Mutating a minibinder against a bacterial four helix bundle protein

The target is a bacterial four helix bundle protein: MRYETELRNKNRGYMNLIVWQKAMDLFGLVWQLIDEEAKIDFKLRSQLADATQSISANISEGYGRRSINEYIQFLYYALGSMAETTTRAIGLNQTKQISDARFHDLDVFHYEVENCLLRLIEKLEQKRDKGEGTSRIAEDDEDPDLLFLLQHSNTPPLHYSITTSARTNA

The starting binder is: LKELKKPLKAAYKGFPPDERKKLLKRLVKVSIDATDDPEEKKFYEEVYDEVEKNNGDYKFFKD

The predicted pose of the binder on its target:
Amino acid sequence: MRYETELRNKNRGYMNLIVWQKAMDLFGLVWQLIDEEAKIDFKLRSQLADATQSISANISEGYGRRSINEYIQFLYYALGSMAETTTRAIGLNQTKQISDARFHDLDVFHYEVENCLLRLIEKLEQKRDKGEGTSRIAEDDEDPDLLFLLQHSNTPPLHYSITTSARTNA
Amino acid sequence: LKELKKPLKAAYKGFPPDERKKLLKRLVKVSIDATDDPEEKKFYEEVYDEVEKNNGDYKFFKD
């Protein structure tokens, strides 16, 4: 198991979410980047790390909430952290604190996580609209729509997209 | 109320500039539906009204 804990209960069900696992991997990539690039400004590296870490933190917190509306609310907070991460990475690249190649690697992986998160939000909003609005602390680990998103990361959104460029592909 | 503003402000600042109004509206709307506290609901409803009327420089973020 990637996350190296065998201690599991329903409150830790977020560890089975693929979007959470991907967000944790994104933080690892960001941490590796800032650790290897000694010329990144200290304050800016800290802010990038904080923004990236908040993605997985908000996903796990939302998973633990009592209602589907609270879950969705925290996923929107995670989406805000996704956008902050992109903005800060662009700034580091524009100021030549990270190379085009390093930025591209980060951007590609971030894009995959962002699409996964957008799809999860959309599916939860649809589930809520059908009256299935119970909290799911121990949510199933085989959400077909989440698996589909991970396999088809460039698939256009079913609905209104937060990162609209990601939703142009059919 | 300060505890409600902080996460909204953080999310807003993270949203892409060309999507900020739209995304903030969606976030605030779900926040209205998420809370059982009438005072929190009133706060979010006031935020929603201000976001509808304006395109930035939101008063509720300055408190």
């Amino acid at each position: 198991m990637r996350y190296e804990t065998e201690l599991r209960n329903k409150n830790r069900g977020y560890m089975n979410l693929i979007v959470w696992q991907k967000a944790m991997d994104l933080f690892g990539l960001v941490w590796q980047l800032i650790d290897e690039e000694a010329k990144i400004d200290f304050k800016l590296r800290s802010q990038l790390a904080d923004a990236t870490q908040s993605i997985s933190a908000n996903i796990s917190e939302g998973y633990g909430r009592r209602s589907i509306n609270e879950y969705i609310q925290f996923l929107y907070y995670a989406l805000g952290s996704m956008a902050e991460t992109t903005t800060r990475a662009i700034g580091l690249n524009q100021t030549k604190q990270i190379s085009d190649a390093r930025f591209h690697d980060l951007d590609v992986f971030h894009y995959e996580v962002e699409n996964c998160l957008l799809r999860l939000i959309e599916k939860l909003e649809q589930k809520r609209d059908k009256g299935e609005g119970t909290s799911r602390i121990a949510e199933d680990d085989e959400d077909p729509d989440l698996l589909f998103l991970l396999q088809h990361s460039n698939t256009p959104p079913l609905h209104y997209s937060i990162t609209t460029s990601a939703r142009t592909n059919a | 109320l300060k505890e409600l503003k902080k996460p909204l402000k953080a999310a807003y600042k993270g949203f892409p500039p060309d999507e900020r109004k739209k995304l903030l509206k969606r976030l605030v709307k779900v926040s209205i539906d998420a809370t059982d506290d009438p005072e929190e609901k009133k706060f979010y409803e006031e935020v929603y009204d201000e976001v509808e009327k304006n395109n930035g420089d939101y008063k509720f973020f300055k408190d």

All structures and binding effects here are model predictions, and experiments might show something different.

How does D57E, in a loop near the binder's C-terminus, compare with the starting design?

Result: The two are about level by the score, so the starting design remains the current lead. Neither Asp57 nor Glu57 makes steady contact with the target, and the mutation preserves the negative charge, which probably explains why so little changes.

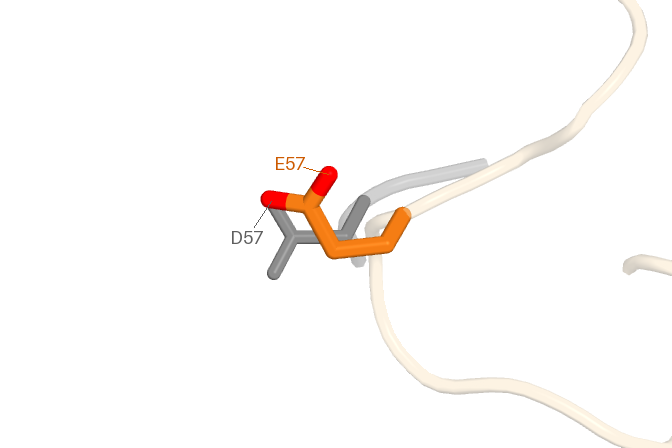
D57E is shown with the old side chain in gray and the new in orange; target residues, blue in close-ups, are too distant to appear. These views use one predicted model apiece and draw its polar contacts as dashes; the text follows the consensus of the predictions, so the two can differ.

What happens with A11D, in the binder's first helix?

Result: This mutant is far inferior by the score and is dropped. Ala11 rests against target Tyr77, whereas the Asp11 binder cannot be placed with confidence. A larger, charged group is probably costly to bury against that aromatic ring.

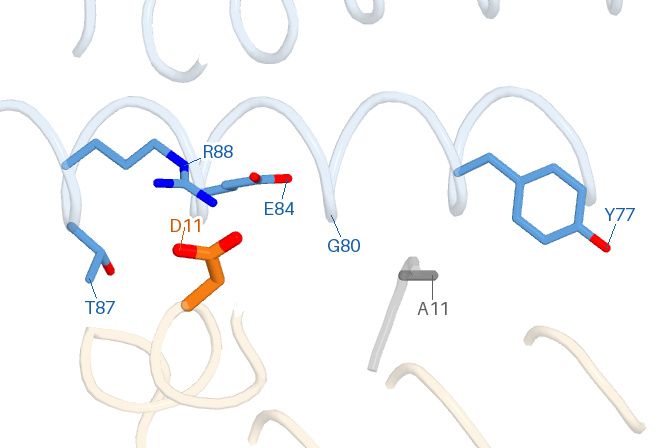
A11D is laid onto the earlier design's pose, with target Tyr77, Gly80 and Glu84.

How does Y44F, which removes a hydroxyl from the binder's third helix, fare?

Result: It is inferior to the current lead, so Tyr44 stays. The tyrosine only grazes target Gln73, yet with phenylalanine the binding arrangement becomes uncertain. So slight a contact does not readily explain the loss.

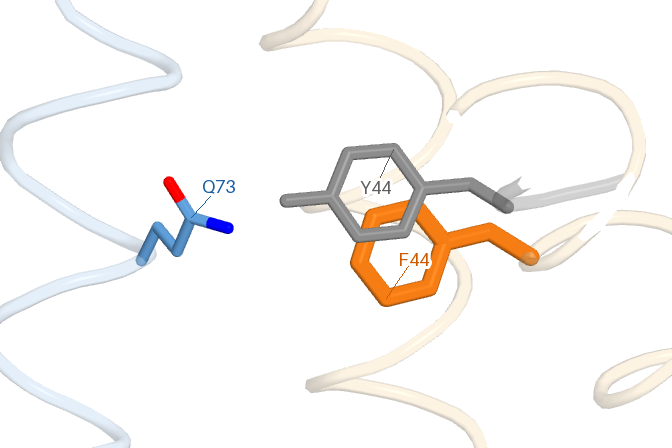
Y44F is shown with target Gln73.

What is the effect of L27Q, in the binder's second helix?

Result: By the score it is far inferior, and leucine is retained. Leu27 lies against target Gln73, Tyr76 and Tyr77, while the mutant yields no reliable complex. Glutamine is of similar size, but its polar amide is probably a poor substitute for hydrocarbon beside these rings.

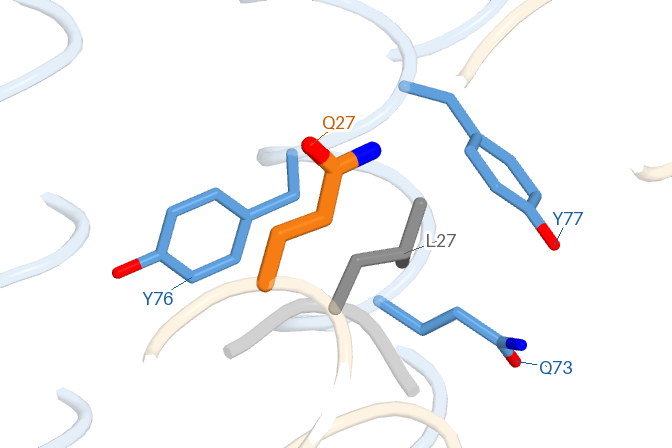
L27Q appears with target Gln73, Tyr76 and Tyr77.

Where does A34V, further along the binder's second helix, rank?

Result: The mutant is inferior and is set aside. Ala34 sits against target Asn69 and Glu70, and with valine there is no dependable placement on the target. The branched side chain may need too much room, and valine is also less suited to a helix.

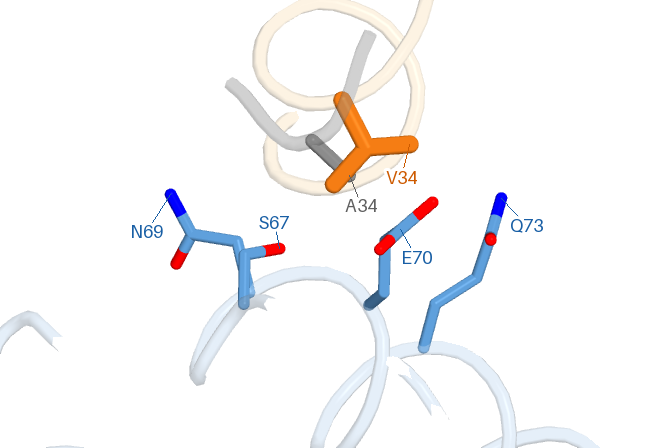
A34V is shown with target Ser67, Asn69, Glu70 and Gln73.

What does L23F, in the binder's second helix, do?

Result: Superior by the score, this mutant becomes the current lead. Leu23 has no steady target contact, but Phe23 reaches target Tyr76, Leu79 and Gly80. Glycine has no side chain, so it plausibly leaves a shallow hollow that a flat ring can cover.

Other contacts shift too. Binder Gly14 gains a backbone hydrogen bond to target Thr87, binder Phe15 moves from target Gly80 to Ala83, and binder Lys13 comes near the similarly charged target Arg88. Binder Leu27 and Val30 lose touch with target Gln73 and Asn69, respectively.

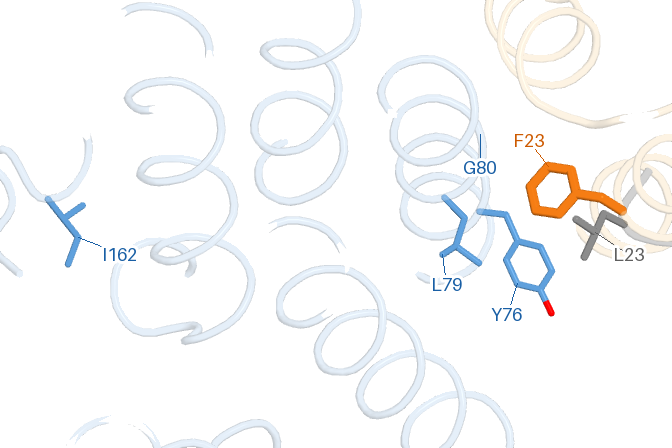
L23F is shown with target Tyr76, Leu79, Gly80 and Ile162.

How does P7Q, in the binder's first helix, compare with the current lead?

Result: It is superior and is carried forward with L23F. Pro7 already touches target Tyr77; Gln7 keeps that contact and adds a hydrogen bond to the same residue. Replacing proline may also steady the helix.

Elsewhere, binder Ala11 gains contact with target Tyr77, as do binder Val30 and Asp33 with target Asn69. In exchange, binder Arg26 loses a hydrogen bond to target Tyr76 and a salt bridge to Glu125, and binder Ala34 parts from target Gln73.

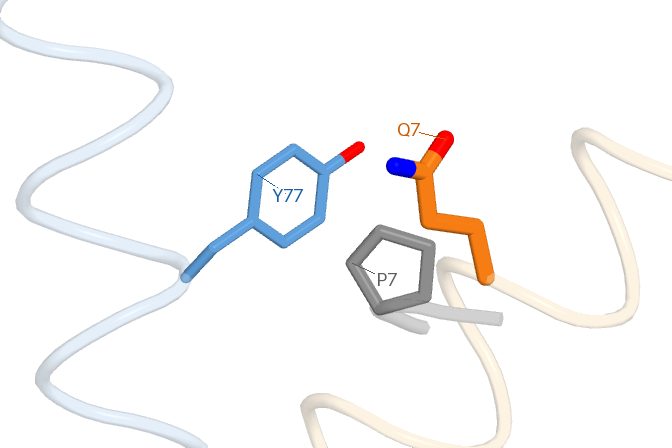
P7Q appears beside target Tyr77.

What follows from F23W, a change of aromatic ring in the binder's second helix?

Result: The score marks it as far inferior, so Phe23 stays. Phenylalanine fits against target Tyr76, Leu79 and Gly80, but no convincing complex emerges with tryptophan. Its double ring is probably too large or awkwardly shaped for this patch.

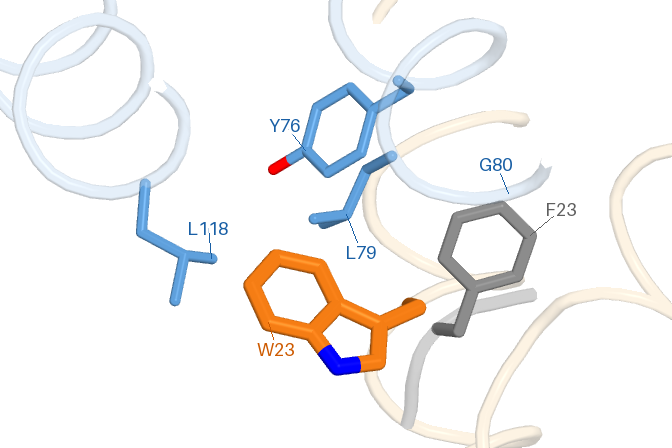
F23W is shown with target Tyr76, Leu79, Gly80 and Leu118.

And how does F23R fare at the same position?

Result: This mutant is also far inferior and is discarded. The ring that covers target Tyr76, Leu79 and Gly80 is gone, and the binder's placement becomes unreliable. A flexible, charged side chain seems ill suited to this largely nonpolar surface. Together with leucine and tryptophan, it suggests that both shape and hydrophobicity matter here.

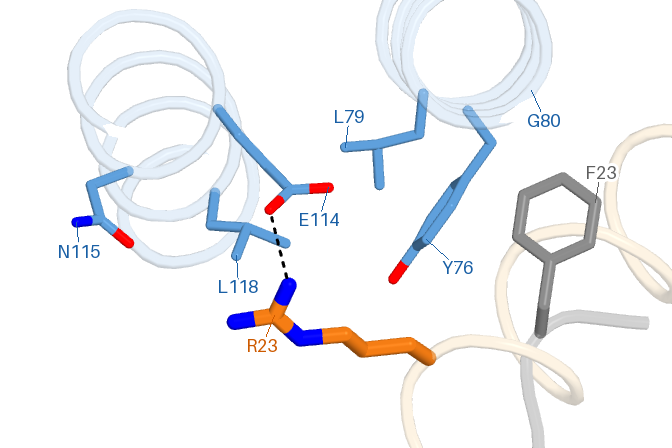
F23R is shown with target Tyr76, Leu79, Gly80 and Glu114.

What is the outcome of A10R, in the binder's first helix?

Result: The mutant is superior by the score and takes over as the current lead. Ala10 has no lasting target contact, whereas Arg10 forms salt bridges with target Asp50 and Glu84. The likely benefit is that a long, positive side chain reaches acidic groups that alanine cannot.

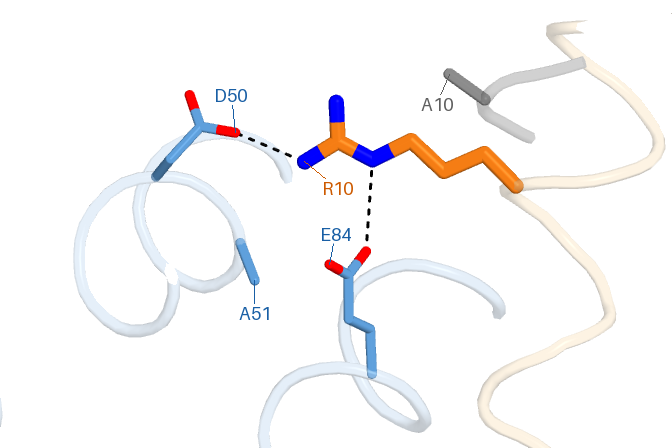
A10R appears with target Asp50, Ala51 and Glu84.

How does F15D, in the loop between the binder's first two helices, turn out?

Result: It proves far inferior and is not kept. Phe15 lies over target Leu79, Gly80 and Ala83 in the current lead, while the mutant has no well-defined position on the target. Aspartate probably covers too little of this nonpolar patch, which offers no partner for its charge.

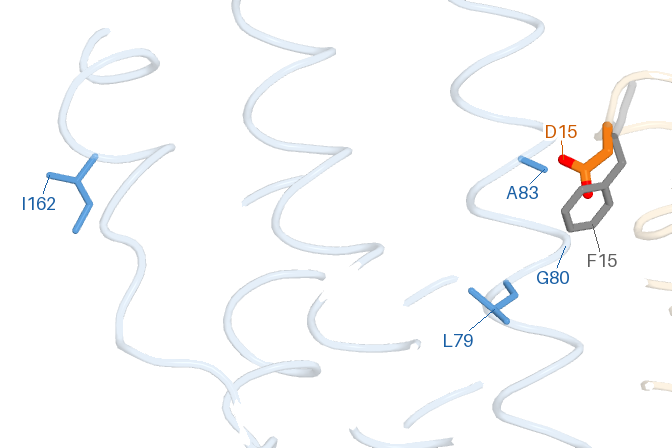
F15D is shown with target Leu79, Gly80, Ala83 and Ile162.

What about K6R, which exchanges one positive residue for another in the binder's first helix?

Result: By the score this mutant is far inferior, so Lys6 remains. Neither side chain engages the target steadily, and the contacts do not explain the drop.

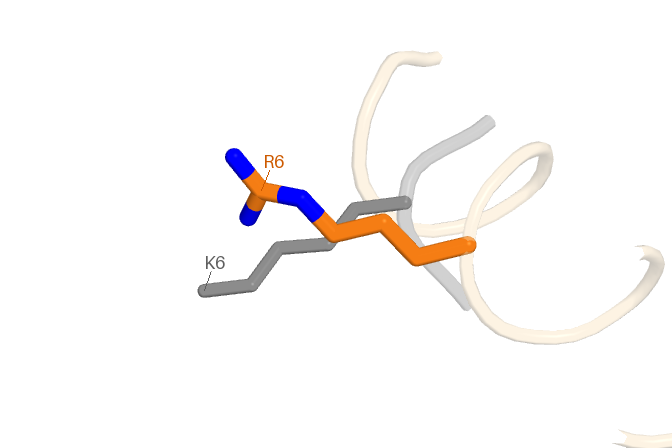
K6R is shown with no target residue near enough to draw.

Where does F60I, in the loop near the binder's C-terminus, rank?

Result: It is superior, and the mutation joins P7Q/A10R/L23F in the current lead. Neither the aromatic Phe60 nor the smaller, branched Ile60 has a steady contact with the target. An effect within the binder itself is possible, but the interface offers no explanation.

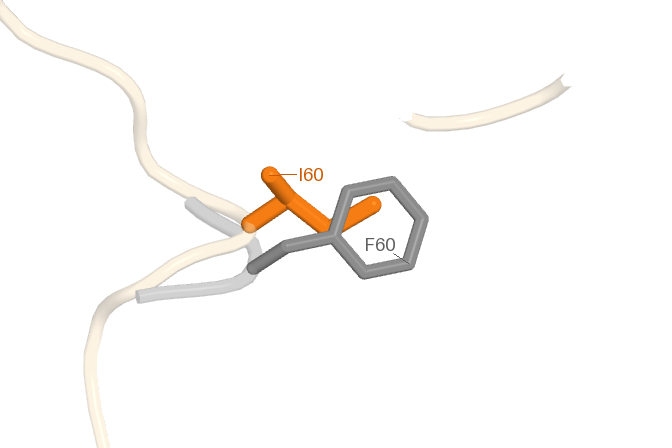
F60I is shown with no target residue within drawing range.

What does F15W do in the loop after the binder's first helix?

Result: The mutant is far inferior by the score, and Phe15 is kept. Trp15 still touches target Leu79 and Ala83 but lacks phenylalanine's contact with Gly80. The bulkier ring may be unable to settle as closely onto the target helix. With aspartate also disfavored, this position appears to need a nonpolar group of a particular size.

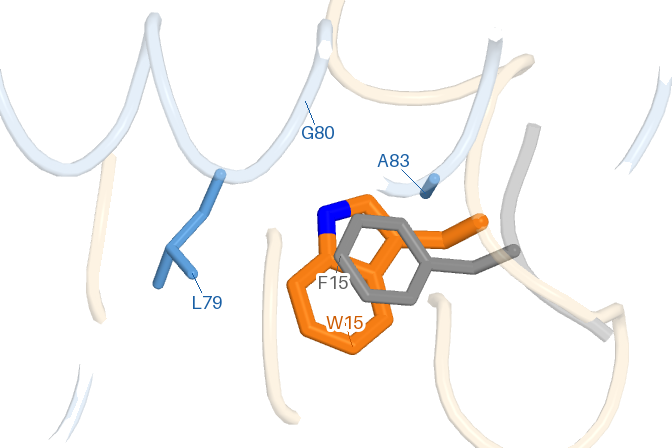
F15W appears with target Leu79, Gly80 and Ala83.

How does Q7Y, in the binder's first helix, compare?

Result: Far inferior to the current lead, it is dropped. Gln7 at this stage rests against target Tyr77 without the earlier hydrogen bond, and Tyr7 touches the same residue. The contacts therefore leave the loss unexplained, although a rigid, bulky ring may be harder to accommodate.

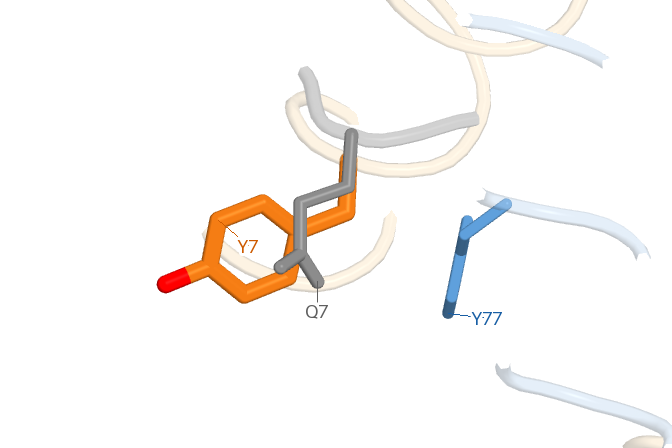
Q7Y is shown beside target Tyr77.

What happens with E19L, early in the binder's second helix?

Result: It is far inferior by the score, so Glu19 stays. Neither residue contacts the target steadily, but the interface shifts. Binder Leu27 regains target Gln73, while binder Phe15 loses target Ala83. The backbone hydrogen bonds from binder Gly14 to target Thr87 and from binder Asp33 to target Asn69 also disappear. These indirect losses may account for the decline.

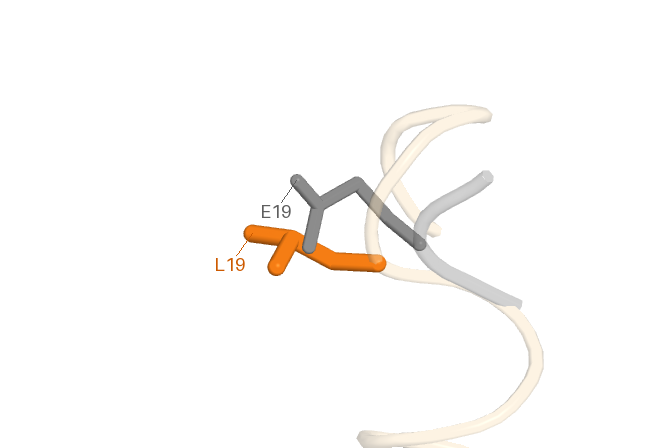
E19L is shown with the old binder laid onto the new pose and no target residue close enough to draw.

The best design overall carries P7Q/A10R/L23F/F60I. It is far superior to the starting design by the score, and its interface is predicted with confidence.

Its sequence is: LKELKKQLKRAYKGFPPDERKKFLKRLVKVSIDATDDPEEKKFYEEVYDEVEKNNGDYKIFKD

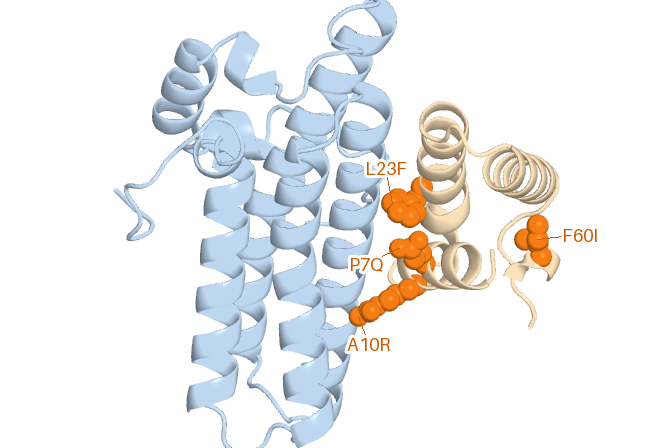
The final complex has the target in pale blue and the binder in pale orange, with side chains that differ from the start as orange spheres.

The predictions favor a binder that covers the target helix from Asn69 to Thr87 with closely fitting nonpolar side chains at the center. Phenylalanine is the preferred residue among those tried at binder positions 15 and 23, which together cover target Tyr76, Leu79, Gly80 and Ala83. Binder Leu27 lies against target Tyr76 and Tyr77, and binder Gln7, Leu8 and Ala11 gather around Tyr77. Binder Arg26 adds contact with target Tyr76, and binder Val30 with target Asn69, Ile72 and Gln73. A small alanine suits binder positions 11 and 34.

Around this center, the favored design makes polar contacts. Binder Arg10 pairs with target Asp50 and Glu84, binder Ser31 hydrogen bonds to target Gln73, and binder Gly14 and Asp33 make backbone hydrogen bonds to target Thr87 and Asn69.

The predictions disfavor aspartate at binder position 11 or 15, arginine at 23, glutamine at 27, and added bulk in the form of tryptophan at 15 or 23, tyrosine at 7 or valine at 34. They also prefer binder Lys6, Glu19, Tyr44 and Ile60 to the alternatives tried, so a position with little or no target contact should not be assumed free to change.